# Side-chain replacements in a minibinder against a peptidase M41 domain-containing protein

The target is a peptidase M41 domain-containing protein from Actinomycetes.

Target sequence: MSEGGRQQTISETLRFTDHQYRLYTAIHEIGHAATGLATGNCSVDACELTITPGAATDAYTDISWVPDHTAQHTQLIFLHGGLLAQEQWMRETRLWTPERTLAARSGARHDFAAMEQLATDESSVRKACDESRKLMLRYWRGITEAAQLLCDTGRITGQEICDLLNRYA

Starting binder sequence: MLMILAVAKTRENAERAARILFIYFGVEVRIERDEDGRYVLYLEDVDPESEEGRAFLKRLQENAQPLEGVELIIRPVPRR

Co-folded model of the target and the binder:
């Protein structure tokens, strides 16, 4: 095997402690779930987080959309929420660096691809981003509490997320 | 500071580039038609001396991919 030209993994680029990386990953998923739930136009069954030694972190949000004219906008809000929450967390905790924000954006490439397929113009993507940021900031304390619970237990239900969002709103 | 990021021959390609720049790079551009009938994509308020500005420009230069009908330029506009 050639070792020349190997790029670092996202984890190697971030240089977080194990706890920071777990929370960073959890924040991404809760950012998605919380901003989606806050619209009132979707339901979340659960978020799950699995960190397997020697393997990539596996995390996801199990979400369902109301199948109507709001679905595009709601999905765009949801898609922005993961990265936006990670960036907010990094700045708030003074962990932000140029390399870390680049790694976070690289880790969101699948969200970006989904936005590209879903959106018809730049204005709709930007409007959803602004709404997602507004929702993320409004519910920020609940998001961080939910992310800690997800990090601690590996699974959080949509109802538990809603309860936390409402508690601190 | 004003920068030119790209030029496209058609408005459709310029608008597509603007959408891609926002999704993947998080930047909002202004599209203006020049005297040759081309569509120029401008980015305002970039400080290439700031940490955030340098990170953005480095990422753009390293990660920009060719788009059909769009010429990537990435140059500051001289003061007018």
């Amino acid at each position: 095997m050639s070792e020349g030209g190997r790029q670092q993994t996202i984890s190697e680029t971030l240089r977080f402690t194990d706890h920071q990386y777990r929370l960073y990953t959890a924040i991404h998923e809760i950012g998605h779930a919380a901003t989606g739930l806050a619209t009132g136009n979707c339901s979340v069954d659960a978020c799950e987080l699995t960190i397997t030694p020697g393997a990539a972190t596996d995390a996801y949000t199990d979400i369902s959309w109301v199948p109507d004219h709001t679905a595009q906008h709601t999905q765009l809000i949801f898609l922005h929420g993961g990265l936006l929450a990670q960036e907010q967390w990094m700045r708030e905790t003074r962990l932000w660096t140029p390399e870390r924000t680049l790694a976070a954006r690289s880790g969101a490439r699948h969200d970006f691809a989904a936005m590209e397929q879903l959106a018809t113009d730049e204005s709709s993507v930007r409007k959803a981003c602004d709404e997602s940021r507004k929702l993320m900031l409004r519910y920020w304390r609940g998001i961080t509490e939910a992310a800690q619970l997800l990090c601690d237990t590996g699974r959080i239900t949509g109802q538990e997320i809603c309860d936390l969002l409402n508690r601190y709103a | 500071m004003l920068m030119i990021l790209a030029v496209a021959k058609t408005r459709e390609n310029a608008e597509r580039a603007a959408r891609i720049l926002f999704i993947y790079f998080g930047v909002e551009v202004r599209i203006e038609r020049d005297e040759d009938g081309r569509y120029v994509l401008y980015l305002e308020d970039v400080d290439p001396e700031s940490e955030e500005g340098r990170a953005f420009l480095k990422r753009l230069q390293e990660n920009a991919q060719p788009l059909e009908g769009v010429e990537l330029i990435i140059r500051p506009v001289p003061r007018r």

All structures and binding outcomes here are computational predictions, and none comes from an experiment.

## The binder's two contact helices

Ala55, in the binder's second helix, only grazes target Pro98 and Leu102. What does A55L do?

It is predicted to improve binding. Leu55 rests against target Pro98, Glu99 and Leu102, probably filling space that alanine leaves open, although binder Arg59 stops packing against target Arg105. A55L enters the working design, on which each new design is built.

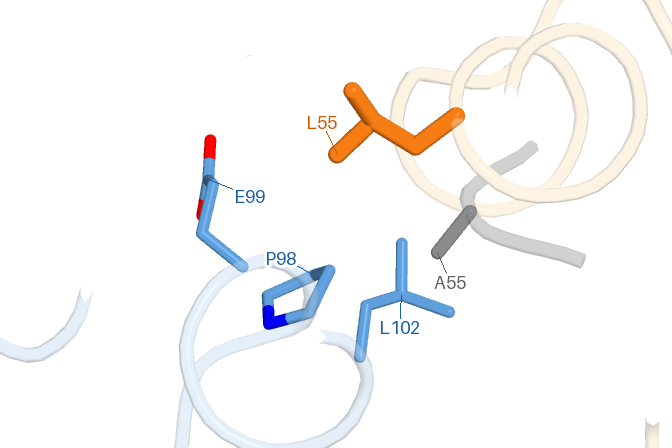
A55L beside target Pro98, Glu99 and Leu102, with the old side chain gray, the new one orange and target residues blue. Dashes in these pictures mark polar contacts in a single prediction; the text follows the consensus of the predictions, so the two can differ.

Phe25, in the binder's first helix, brushes target Arg105. Does adding a hydroxyl through F25Y matter?

The replacement is predicted to be neutral. Tyr25 makes the same marginal contact, its hydroxyl apparently finding no partner, and Phe25 stays.

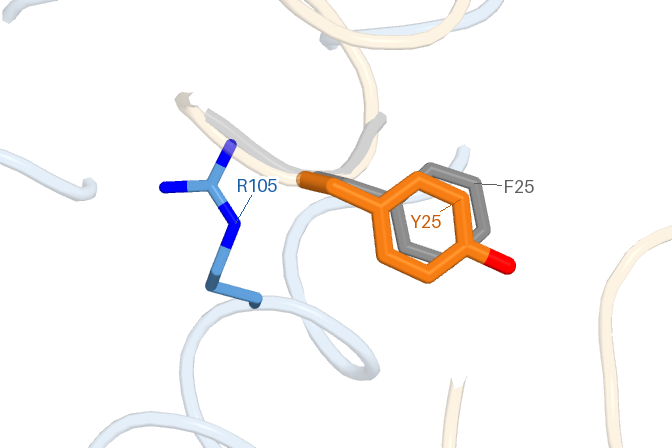
F25Y beside target Arg105.

Binder Arg19 lies along target Ala119 through Glu122. Binder Tyr24 packs against target Phe112 and Glu116, hydrogen-bonding to Glu116 and, through its backbone, to Arg105. How does R19H/Y24I fare?

It comes out far behind in the prediction, with no reliable placement on the target. Losing tyrosine's ring and hydroxyl is a plausible cause, but the two replacements cannot be separated.

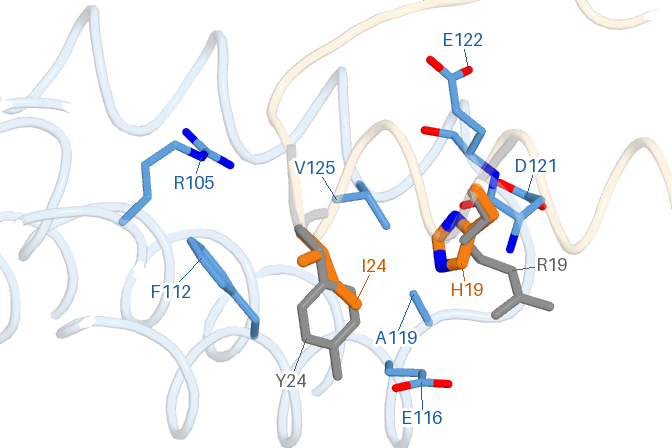
R19H/Y24I overlaid on the earlier pose, near target Arg105, Phe112, Glu116 and Glu122.

Binder Phe22 nestles among target Glu122, Val125, Arg126 and Cys129. Can another hydrophobic residue serve, as in F22I?

The calculation strongly disfavors it and settles on no dependable complex. This single replacement suggests that hydrophobicity is insufficient: branched isoleucine probably lacks the ring's reach and flat face.

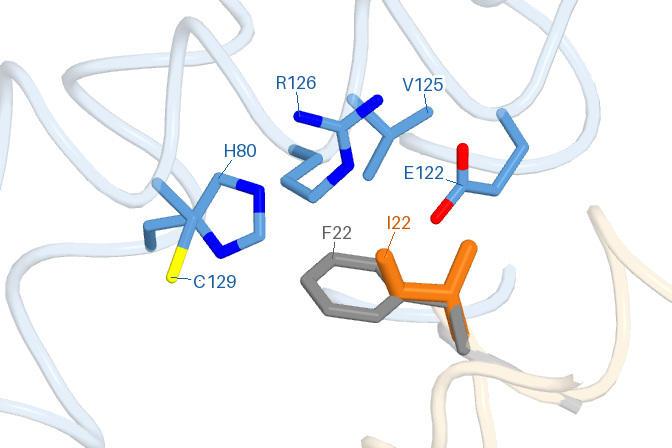
F22I overlaid on the earlier pose, among target Glu122, Val125, Arg126 and Cys129.

Binder Phe25 and the loop residue Gly26 both skim target Arg105. What follows from F25K/G26Q?

The pair is predicted to impair binding severely, leaving the new contacts uncertain. Lysine may be repelled by target Arg105, or the turn out of the helix may need glycine's flexibility.

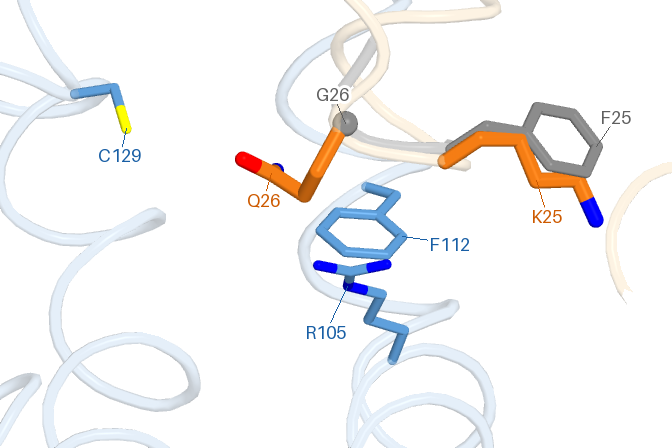
F25K/G26Q with target Arg105, Phe112 and Cys129.

Binder Glu52 has no consistent target partner, while Leu55 meets target Pro98, Glu99 and Leu102. What is the effect of E52V/L55Y?

The modelled interaction gets much weaker, and no trustworthy arrangement emerges. Tyrosine may crowd the space leucine fills, and valine suits helices poorly; either could contribute.

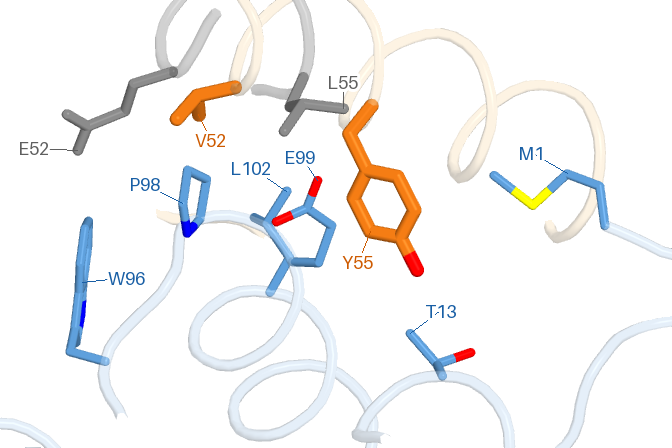
E52V/L55Y with target Trp96, Pro98, Glu99 and Leu102.

## Around target Glu116 and Glu122

Binder Arg19 still runs along target Ala119 through Glu122, and binder Phe56 makes no lasting target contact. Where does R19I/F56L land?

It comes out ahead in the prediction, and both replacements join the working design. Ile19 packs against just target Asp121 and Glu122, while Leu56 gains no regular partner. Isoleucine may lose less freedom on binding than arginine, or leucine may adjust the binder's own packing; neither is tested alone.

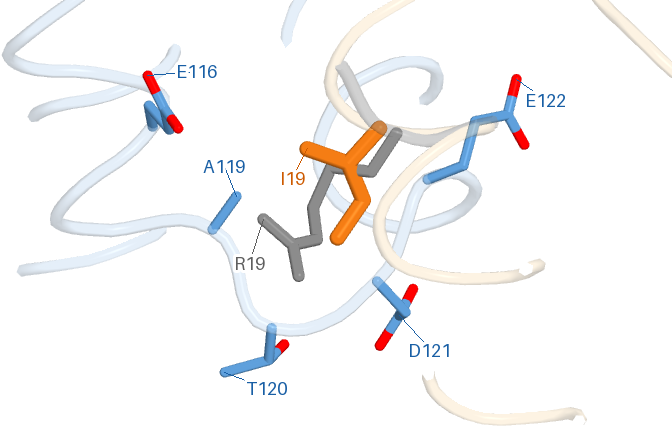
R19I beside target Ala119, Thr120, Asp121 and Glu122.

Binder Ile20 leans on target Glu116, and binder Phe22 covers target Glu122, Val125, Arg126 and Cys129. What happens when I20K/F22E makes both charged?

The design is predicted to be highly deleterious to binding, despite salt bridges from Lys20 to target Glu116 and from Glu22 to target Arg126. Glu22 sits near the like-charged target Glu122 and misses Cys129, and binder Ile23 loses its backbone hydrogen bond to target Arg105. The ion pairs apparently cannot repay these costs.

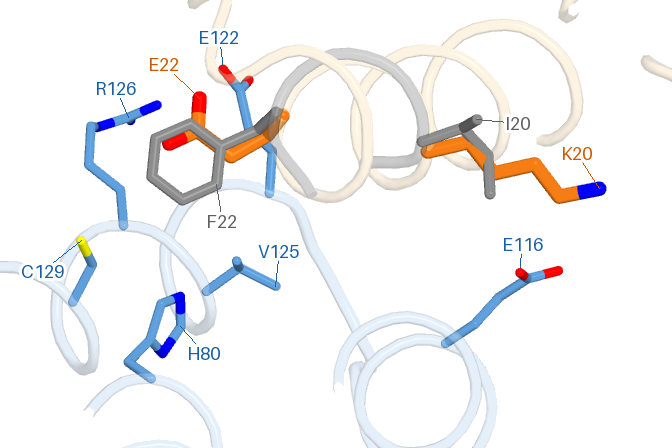
I20K/F22E with target Glu116, Glu122, Arg126 and Cys129.

Binder Tyr24 contacts target Phe112 and hydrogen-bonds to Glu116 and Arg105, the last of which binder Phe25 brushes. How do the small polar residues of Y24S/F25S perform?

They are strongly disfavored by the calculation, which cannot place the binder reliably. Serine keeps a hydroxyl at position 24 but probably cannot span the distance to target Glu116. Removing the neighboring ring may also cost packing.

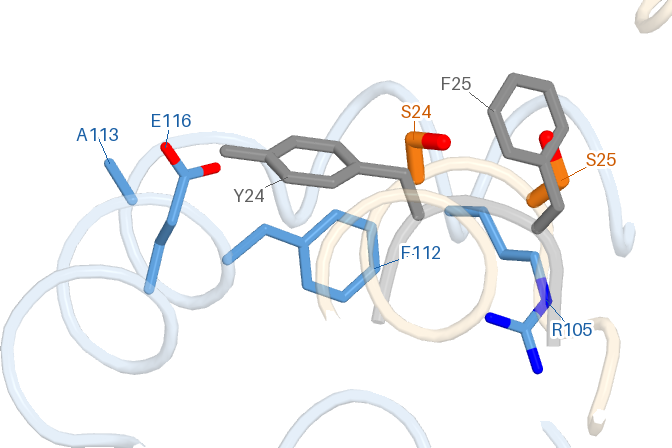
Y24S/F25S with target Arg105, Phe112 and Glu116.

The binder's loop residue Glu28 forms a salt bridge with target Arg126 but lies near target Glu122. What does removing its charge with E28T do?

Predicted binding is about unchanged, so Glu28 stays. Thr28 scarcely reaches either residue, suggesting that lost attraction and relieved repulsion roughly cancel.

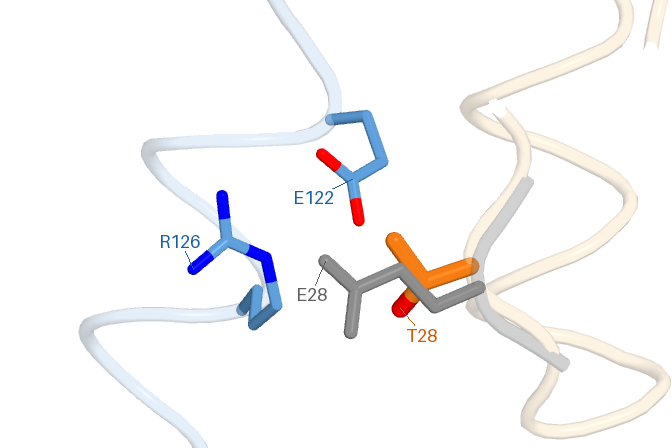
E28T beside target Glu122 and Arg126.

## Across the site, from target Pro98 to Arg126

Binder Ile20 touches target Glu116, binder Arg59 rests on target Leu102 near the positive Arg105, and binder Pro66 has no stable target contact. What comes of I20T/R59Y/P66L?

The modelled interaction gets stronger, and the working design takes all three. Thr20 hydrogen-bonds to target Glu116, while Tyr59 keeps the contact with target Leu102 and hydrogen-bonds to Ser106. These bonds and the removal of a repelling charge may explain the gain. Leu66 finds no consistent partner but could steady the helix by replacing proline.

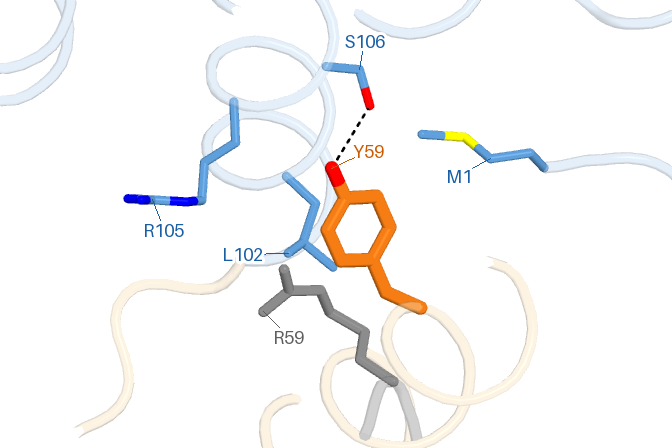
R59Y beside target Leu102, Arg105 and Ser106.

Binder Ile23 sits among target Phe112, Met115, Glu116 and Val125, its backbone hydrogen-bonded to Arg105. How does I23M compare?

It is predicted to impair binding greatly, with no convincing bound structure. Methionine is also hydrophobic, so this patch probably prefers isoleucine's compact, branched shape to a longer, flexible chain.

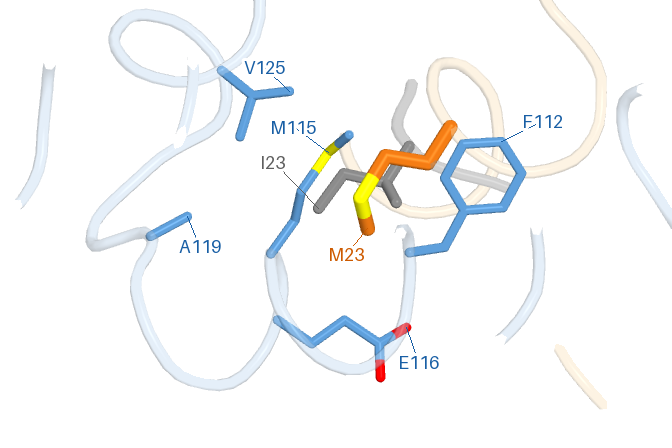
I23M among target Phe112, Met115, Glu116 and Val125.

Binder Ala18 abuts target Glu122. What does the longer, polar side chain of A18Q bring?

The replacement is predicted to be beneficial and joins the working design. Gln18 packs against the same residue, so the contacts do not readily explain the gain; it may simply cover more surface.

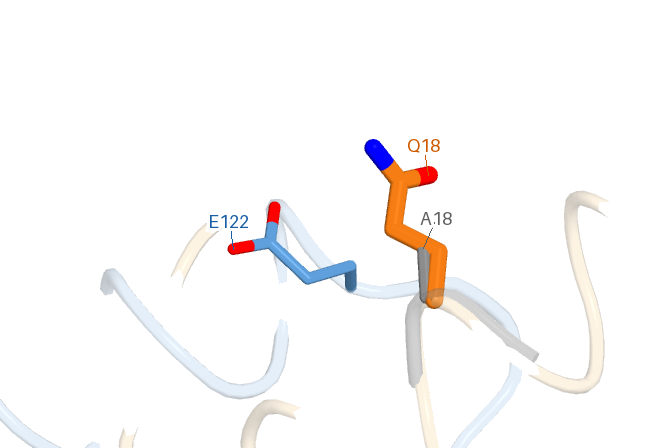
A18Q beside target Glu122.

Binder Glu52 now packs against target Pro98, while binder Phe25 and Leu66 graze target Arg105 and Arg109, respectively. How does F25Y/E52K/L66I fare?

It falls far behind in the prediction. Tyr25 and Lys52 keep the old contacts, but Ile66 has none that persists. Binder Leu55 regains packing with target Leu102, while binder Tyr24 loses its packing with target Arg109 and binder Tyr59 its bond to target Ser106. F25Y alone is neutral in an earlier design, so the other replacements are likelier causes, perhaps by shifting the second helix.

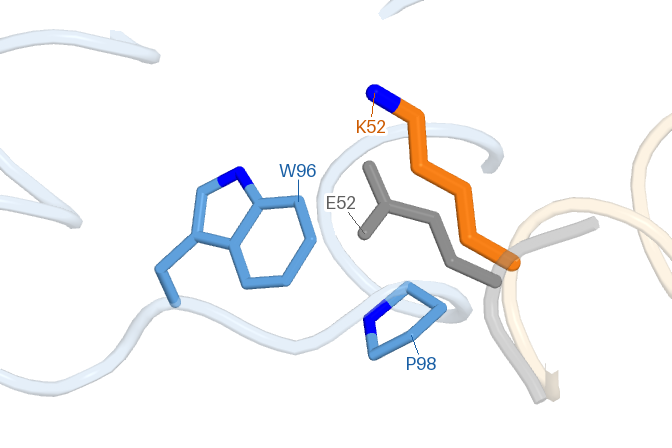
E52K beside target Trp96 and Pro98.

Binder Ile23 meets target Phe112, Met115, Glu116 and Val125. Binder Leu55 lies on target Pro98 and Glu99, and binder Leu56 now skims target Leu102. What does I23V/L55F/L56Y do?

The modelled interaction weakens sharply. Val23 keeps its backbone bond but no longer reaches target Glu116 or Val125. Phe55 adds target Leu102 and Tyr56 brushes target Arg105, yet binder Tyr24 and Tyr59 again lose their links to target Arg109 and Ser106. An underfilled patch, crowding by the new rings, or both may be responsible.

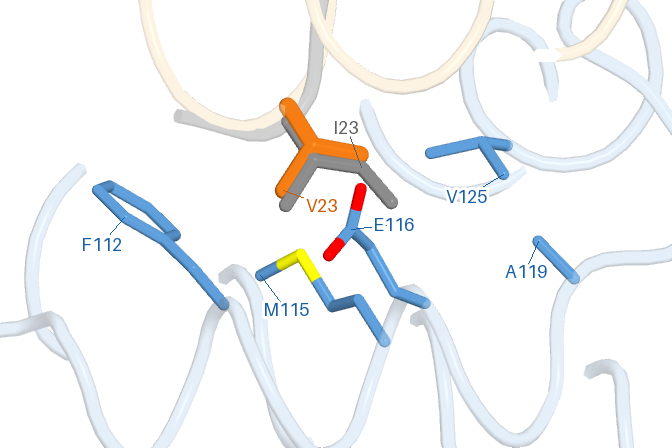
I23V among target Phe112, Met115, Glu116 and Val125.

Binder Glu28 still pairs with target Arg126 near Glu122. Does E28T behave differently in the present working design?

It is again predicted to be neutral and is not kept. This time Thr28 hydrogen-bonds to target Glu122, apparently an even trade for the salt bridge.

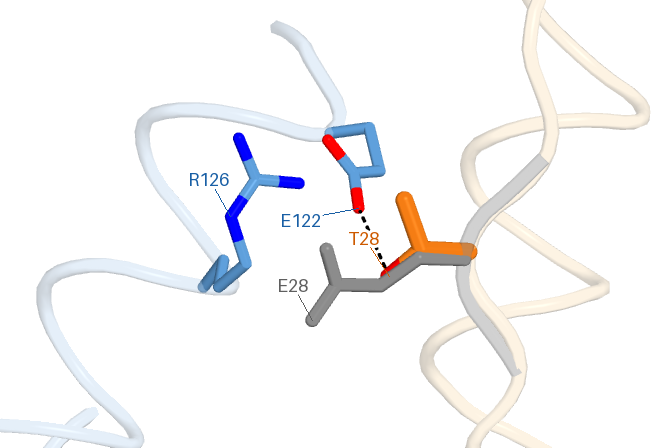
E28T with target Glu122 and Arg126.

Binder Ile19 contacts target Asp121 and Glu122, binder Ile23 fills the patch around target Phe112, and binder Gly26 grazes target Arg105. What results from I19N/I23V/G26W?

The calculation heavily disfavors this design and leaves its placement unresolved. Valine may again underfill the patch, though asparagine's polarity or tryptophan's bulk in the loop could matter as much.

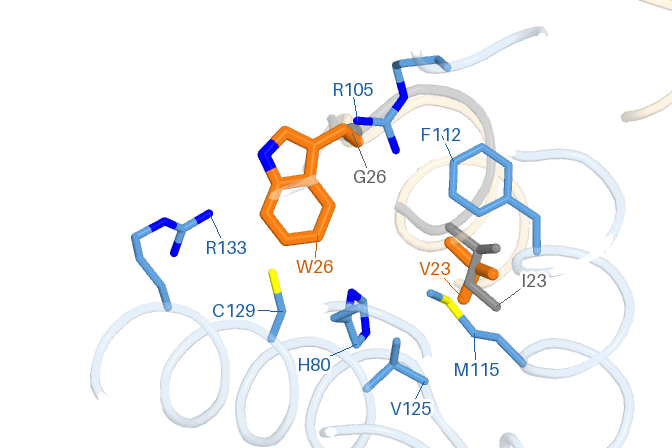
I23V/G26W overlaid on the earlier pose, near target Arg105, Phe112, Met115 and Val125.

Binder Ile19 rests on target Asp121 and Glu122, binder Phe25 brushes target Arg105, and binder Glu51 sits near the like-charged target Glu99. What is the effect of I19V/F25D/E51R?

It is predicted to impair binding greatly. Arg51 gains a salt bridge to target Glu99, and Val19 and Asp25 keep the earlier contacts, but binder Tyr24 and Tyr59 lose their links to target Arg109 and Ser106. One possibility is that Phe25 supports the binder's own packing in a way aspartate cannot, though no design isolates this.

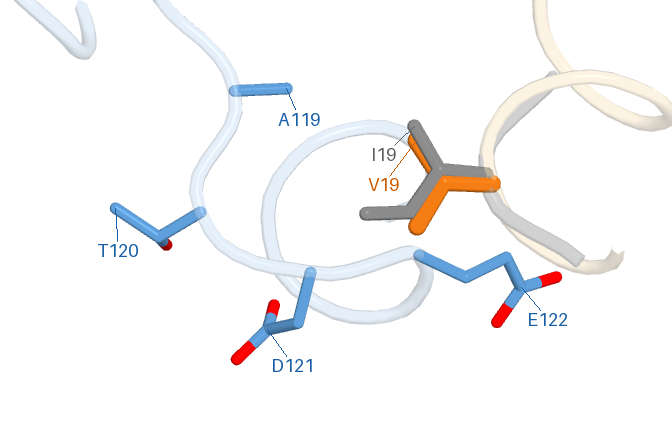
I19V beside target Ala119, Thr120, Asp121 and Glu122.

## The whole interface

The best design carries A18Q/R19I/I20T/A55L/F56L/R59Y/P66L and comes out far ahead of the start in the prediction.

Its sequence: MLMILAVAKTRENAERAQITLFIYFGVEVRIERDEDGRYVLYLEDVDPESEEGRLLLKYLQENAQLLEGVELIIRPVPRR

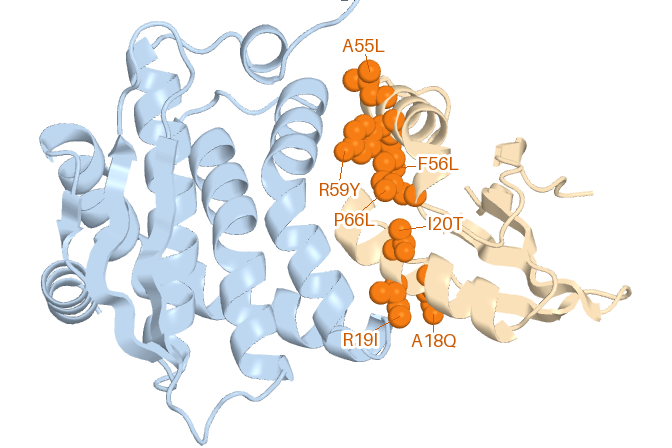
The whole final complex, with the target pale blue, the binder pale orange and side chains that differ from the start as orange spheres.

The predictions favor a first helix that presents an aromatic ring at binder position 22 to target Val125, Arg126 and Cys129, and isoleucine at 23 to target Phe112 and Met115. Single replacements support both choices. Binder Tyr24, which packs against target Phe112 and bonds to Glu116, also appears important, though it is only replaced in combination.

Around this core, the calculation favors glutamine at binder position 18 and leucine at 55. With less certain individual credit, it favors isoleucine at 19, threonine at 20 bonding to target Glu116, and tyrosine at 59 bonding to target Ser106. Binder position 25 accepts phenylalanine or tyrosine, and 28 accepts glutamate or threonine.

The predictions argue against reshaping binder Phe22 or Ile23, even conservatively. Designs that remove the ring at 25, replace Gly26 or put a ring at 55 also fall behind, always alongside other replacements. Added salt bridges do not rescue predicted binding when close packing and hydrogen bonds are lost.